# Shaping a nanobody against ferrous iron transport protein A

The target is ferrous iron transport protein A from Clostridia.

Target sequence: MTDTILPLSQLPNGAAGTIKYLTAQGQVRRHLLDLGLVAGSRIESIRRSPAGDPTAFNIRGAIIALRNEDADQIFITIDKTMEGKNECHR

The site combines the N-terminal stretch, M1 to P7, with strand residues including K20, Y21 and F75 and nearby helical residues. The binder is a nanobody, numbered sequentially rather than by an antibody scheme.

Starting design: QVQLQESGGGLVQAGGSLRLSCAASGRTSGINQLGWFRKAPGKEREFVAAINLNDGDTYYADSVKGRFAFSRDNAKNTVYLQMNSLKPEDTAVYYCVAIEDDDDDYSGKEPDVYWGQGTQVTVSS

Nothing here is measured: every structure and every change in binding is a model's prediction. Each trial alters the running best, initially the starting design, and is compared with it. All substitutions are in the binder.

## Trial 1

Q: In CDR2, A50 grazes target L6 and D55 rests against target M1. What is the net effect of A50→P with D55→L?

A: A large predicted loss in binding, with no reliable pose. Proline may distort the backbone, but neither substitution is tested alone.

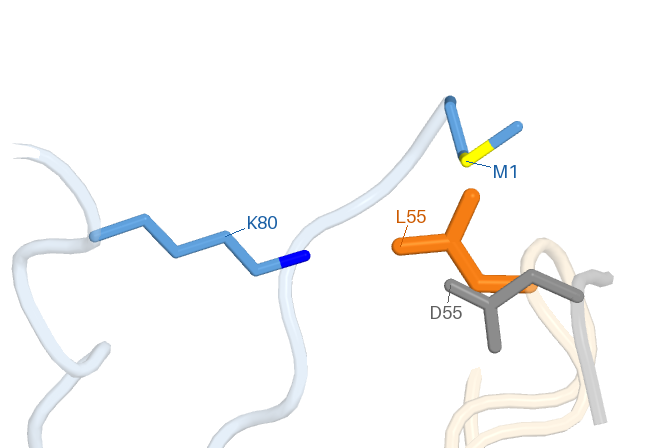
D55→L overlaid on the earlier pose near target M1 and K80, with the old side chain gray, the new one orange and target residues blue. Each close-up shows one of several predicted models, with close polar atoms joined by dashes; the discussion ignores those that don't recur across predictions.

## Trial 2

Q: N54 in CDR2 only brushes target T2. Is binding better after N54→M?

A: Not better; the prediction is essentially unchanged. Methionine finds no lasting partner, so the starting design stays.

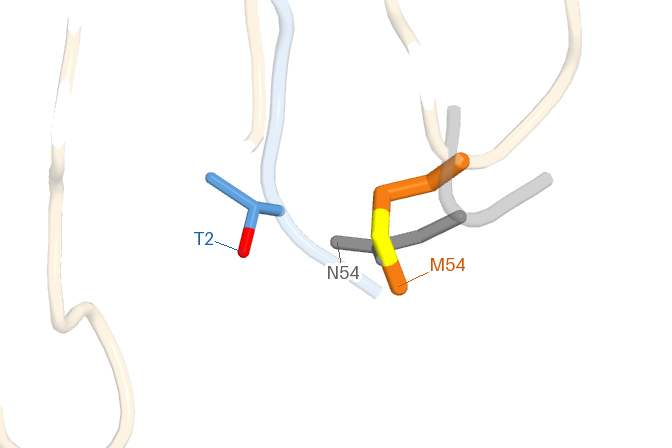
N54→M near target T2.

## Trial 3

Q: Q33 in CDR1 touches target T4 and I5, hydrogen-bonding to the I5 backbone. E110 in CDR3 touches target Y21. Might Q33→W with E110→M bind more poorly?

A: Yes, much poorer binding is expected, and no dependable pose emerges. Tryptophan may fit badly against the target backbone, though either substitution could be responsible.

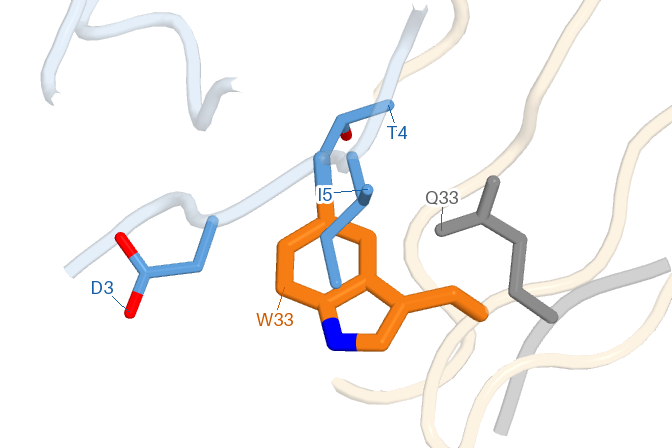
Q33→W beside target D3, T4 and I5.

## Trial 4

Q: In CDR3, I99 contacts target I5, while D101 touches target T2 and I5 and forms a salt bridge with K20. Does I99→M with D101→Y make a stronger binder?

A: No, it is predicted to bind about as well and is not kept. M99 adds target F75 and Y101 bonds to the target D3 backbone, perhaps only offsetting the lost salt bridge.

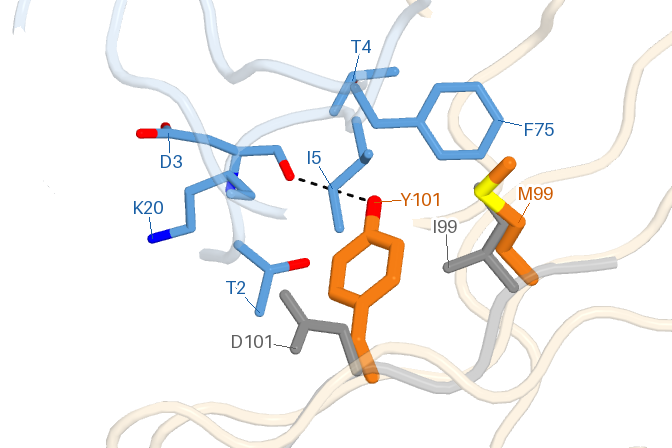
I99→M and D101→Y among target D3, I5, K20 and F75.

## Trial 5

Q: Q33 bonds to the target I5 backbone, and N52 in CDR2 to target T4 and the T2 backbone. What is the net effect of Q33→N with N52→F?

A: A steep predicted loss, leaving the pose uncertain. Phenylalanine cannot reproduce the hydrogen bonds of N52, a plausible but untested cause.

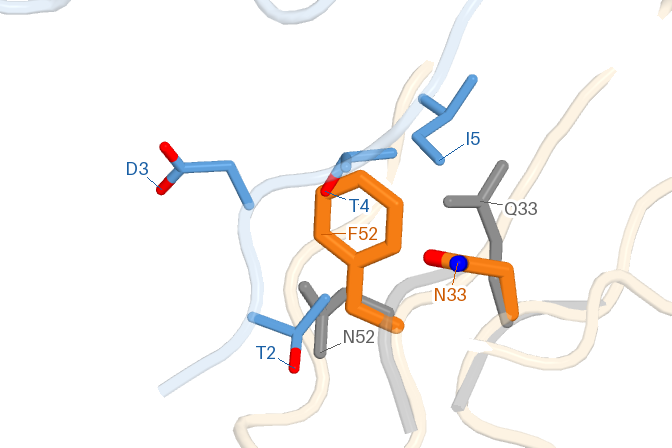
Q33→N and N52→F overlaid on the earlier pose near target T2 to I5.

## Trial 6

Q: Q33 lies against target T4 and I5, and N54 skims target T2. Is binding better after Q33→N with N54→D?

A: Better, yes, by prediction, and this becomes the running best. N33 hydrogen-bonds to the backbone of target D3 and I5, and D54 to target T2. Short polar side chains seem to suit this stretch, though the credit cannot be divided.

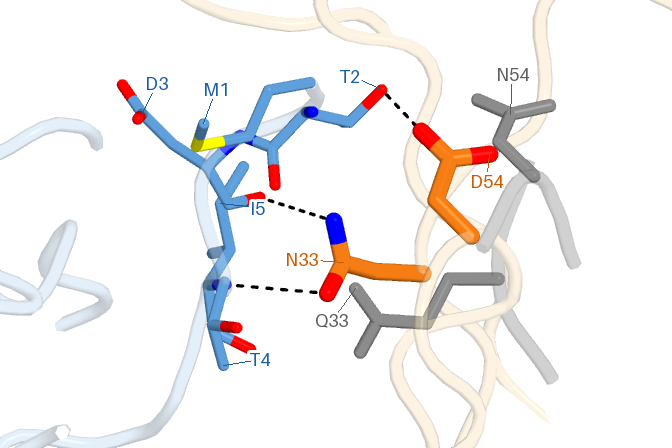
Q33→N and N54→D along target M1 to I5.

## Trial 7

Q: N33 and N52 both hydrogen-bond to the target's N-terminal backbone. Might N33→I with N52→R bind more poorly?

A: Yes, far poorer binding is expected, with no trustworthy pose. Isoleucine lacks a polar group and arginine is much longer, so both anchors may be disrupted.

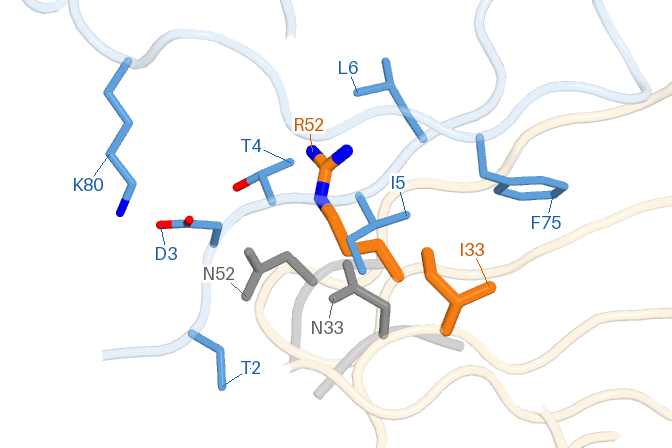
N33→I and N52→R near target T2 to L6.

## Trial 8

Q: N33 bonds to the backbone of target D3 and I5. Is the N33→S variant a stronger binder?

A: No, it is predicted to be much weaker. Serine scarcely reaches target T4 and I5, and binder N32 takes over the backbone bonds. Polarity without an amide's reach appears insufficient.

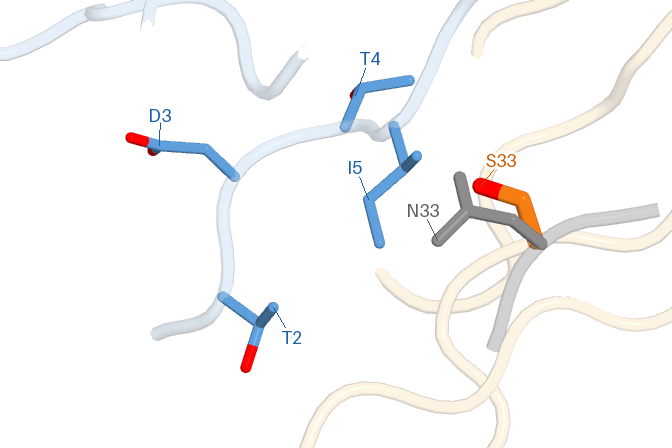
N33→S beside target T2 to I5.

## Trial 9

Q: D101 touches target I5 and pairs with the charge of target K20. What is the net effect of D101→Y alone?

A: A predicted gain, which is carried forward. Y101 lies against target D3, I5, K20 and T77 and hydrogen-bonds to K20. Broad ring packing with a polar tip probably outweighs the salt bridge. Trial 4 differs in both background and accompanying substitution, and either could explain its flat result.

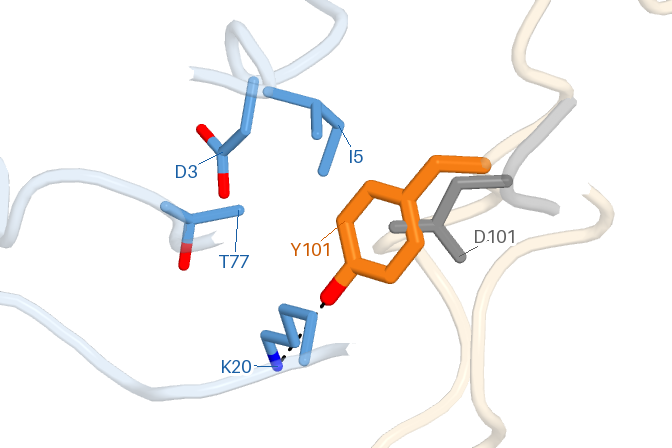
D101→Y among target D3, I5, K20 and T77.

## Trial 10

Q: I99 sits against target I5 and F75. Is binding better after I99→R?

A: No, it is predicted to be far worse. Arginine keeps target F75 and bonds to Y21 but leaves I5. The pose shifts, breaking framework hydrogen bonds to target D72 and Q73. This hydrophobic patch probably tolerates charge poorly.

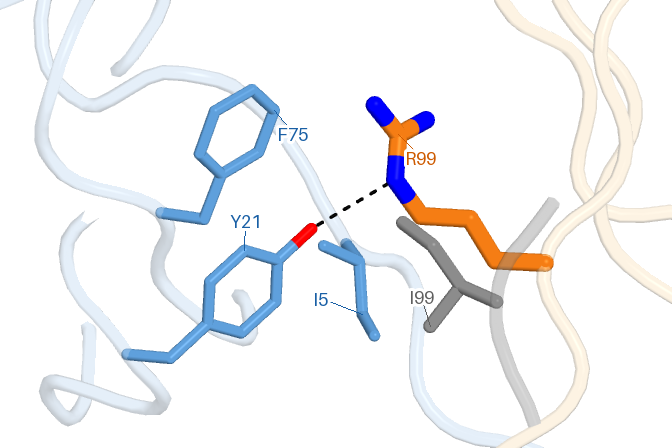
I99→R among target I5, Y21 and F75.

## Trial 11

Q: In CDR3, E110 now only grazes target K20, Y21 and A39, while P111 rests on K20 and Y21. Might E110→R with P111→A bind more poorly?

A: Yes, much poorer binding is expected. R110 makes no stable contact and A111 hardly meets target Y21. Lost proline packing and added positive charge near target K20 are both plausible causes.

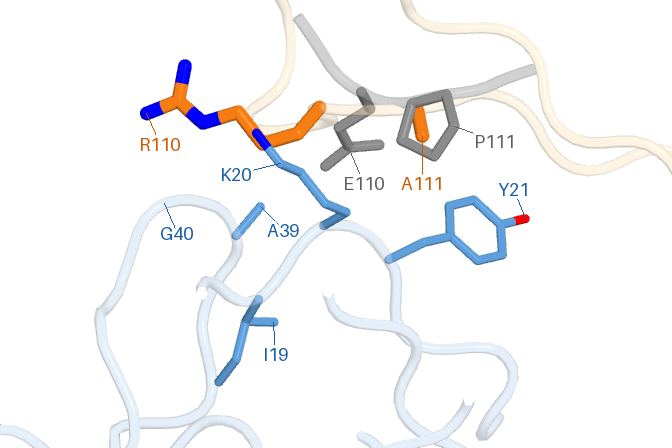
E110→R and P111→A near target K20, Y21 and A39.

## Trial 12

Q: Y59 in CDR2 covers target T4 and L6, and P111 meets target K20 and Y21. Does Y59→S with P111→Q make a stronger binder?

A: No, a far weaker one is predicted, without a credible pose. Both substitutions remove a packing ring, and either might account for it.

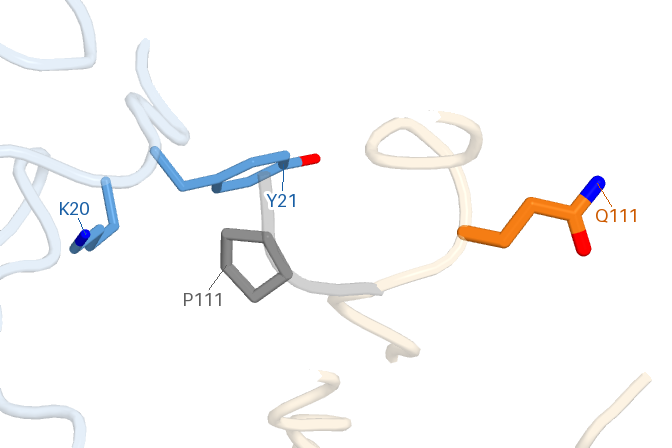
P111→Q overlaid on the earlier pose near target K20 and Y21.

## Trial 13

Q: N33 touches target T4 and I5 and bonds to the D3 and I5 backbone. What is the net effect of reverting with N33→Q?

A: No net effect is predicted, and N33 stays. Glutamine retains the bond to target I5 but not D3. Either amide apparently serves, hinting that D54 matters in trial 6.

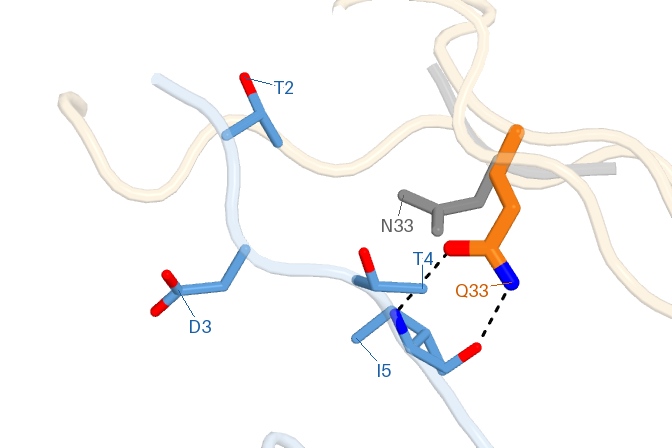
N33→Q beside target T2 to I5.

## Trial 14

Q: N33 holds the target backbone, and Y101 spans target D3, I5, K20 and T77. Is binding better after N33→T with Y101→M?

A: No, the prediction is far worse. T33 still bonds to target I5, but M101 touches only target T77. That bond alone evidently cannot compensate for losing amide and ring together.

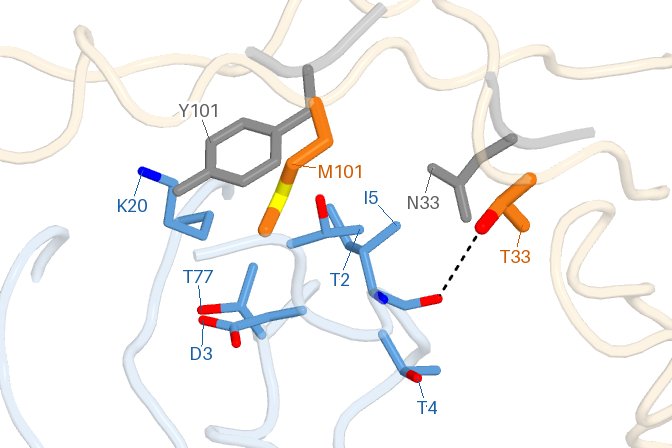
N33→T and Y101→M near target I5, K20 and T77.

## Trial 15

Q: N33 bonds to the backbone of target D3 and I5, and D54 to target T2. Might N33→F with D54→Q bind more poorly?

A: Yes, a large drop is expected. F33 contacts target I5, L6, P7 and F75, while Q54 barely reaches target T2 and D3. The extra packing seems unable to replace the lost hydrogen bonds.

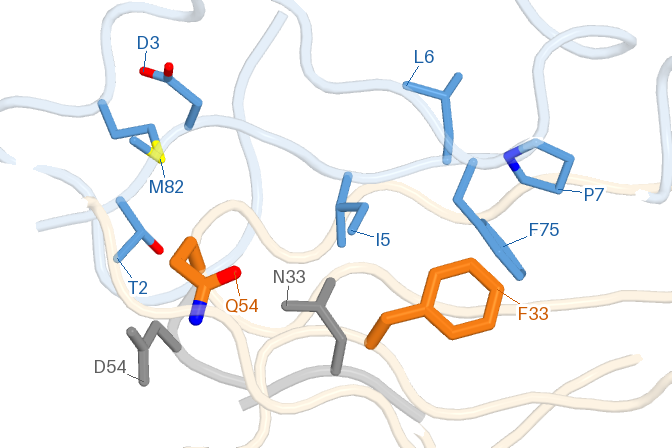
N33→F and D54→Q near target T2, I5, L6 and F75.

## Trial 16

Q: Neither D55 in CDR2 nor Y106 in CDR3 holds a steady target contact. Does D55→S with Y106→D make a stronger binder?

A: Yes, it is predicted to be stronger, and both are kept. S55 remains unengaged, while D106 forms a salt bridge with target K20. That bridge is the likelier explanation, though it is not isolated.

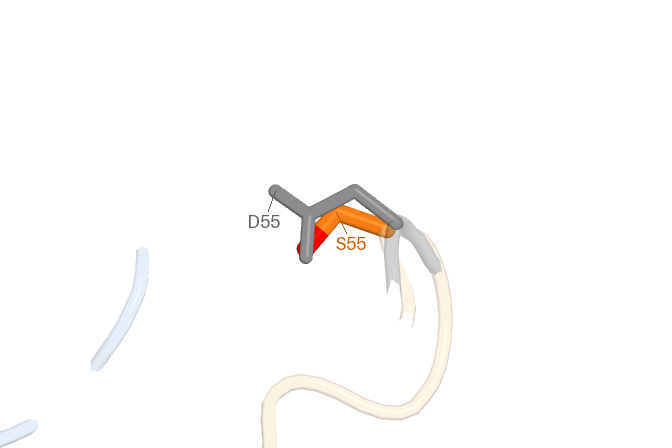
D55→S, with no target residue close enough to draw.

## Trial 17

Q: N32 in CDR1 touches target T2, and D103 in CDR3 sits near the like-charged target D3. What is the net effect of N32→T with D103→K?

A: No net effect is predicted, so neither is adopted. T32 keeps target T2, and K103 forms a salt bridge with target D3. The contacts do not explain why this brings no gain.

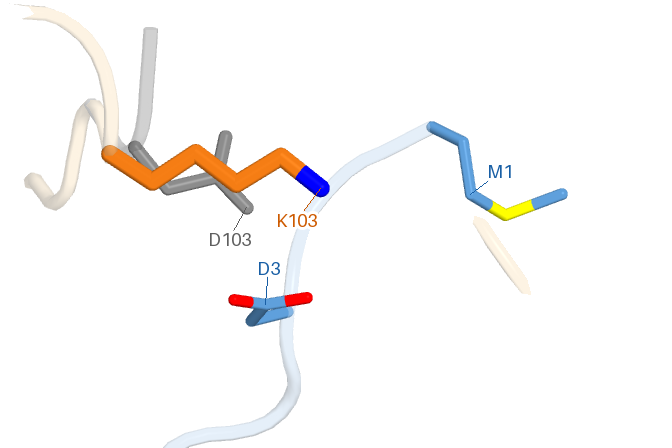
D103→K near target M1 and D3.

## Trial 18

Q: N32 again starts against target T2, and D103 near target D3. Is binding better after N32→G with D103→N?

A: Not better; predicted binding is similar and the running best stands. G32 just brushes target T2, and N103 has no steady partner. The nearby like charges may cost little.

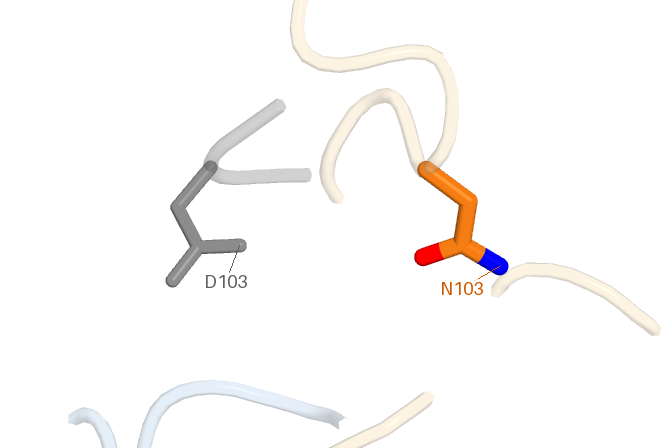
D103→N with the old binder overlaid on the new pose and no target residue close enough to draw.

## Trial 19

Q: A50 makes only glancing contact with target L6. Might A50→H bind more poorly?

A: Yes, poorer binding is expected. H50 meets target L6 and bonds to the I5 backbone, but binder W115 loses target F75. The larger side chain may disturb the fit elsewhere.

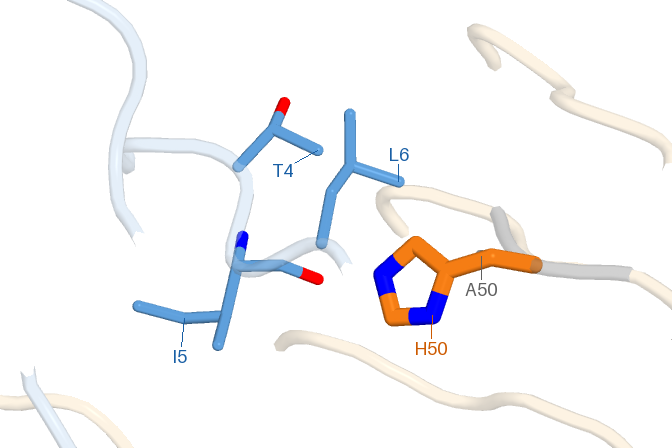
A50→H beside target T4, I5 and L6.

## What this target wants

The overall best comes from trial 16. It carries Q33→N, N54→D, D55→S, D101→Y and Y106→D, and is predicted to bind far better than the start, with a confidently modelled interface.

Final design: QVQLQESGGGLVQAGGSLRLSCAASGRTSGINNLGWFRKAPGKEREFVAAINLDSGDTYYADSVKGRFAFSRDNAKNTVYLQMNSLKPEDTAVYYCVAIEYDDDDDSGKEPDVYWGQGTQVTVSS

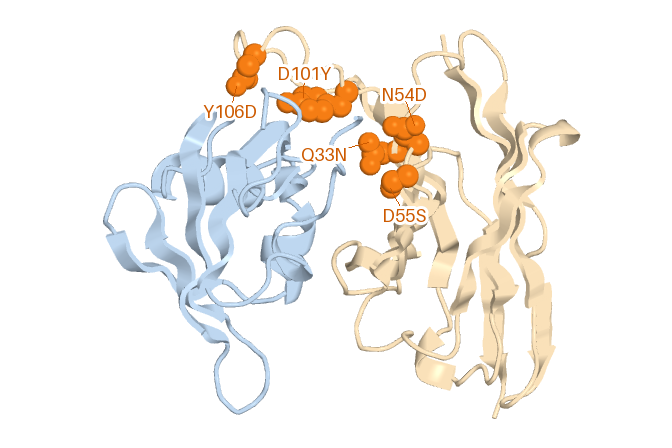
The final complex, with the target pale blue, the binder pale orange and side chains that differ from the start as orange spheres.

Along target T2 to I5, the predictions favor hydrogen-bonding side chains: an amide at binder position 33, asparagine at 52 and aspartate at 54. They favor an uncharged hydrophobic residue at 99 against target I5 and F75, and tyrosine at 101 with aspartate at 106 around target K20.

Binder Y59 and P111 supply packing against target L6 and Y21 respectively, while framework F37, R45, F47 and W115 engage the region from target D72 to F75. Binder positions 32 and 103 appear tolerant. Support for 52, 54, 59, 106 and 111 rests on paired substitutions and is less certain.

The predictions argue against losing the amide at 33, placing arginine at 99 or enlarging A50. A new contact is not enough to improve predicted binding, especially when it displaces existing ones.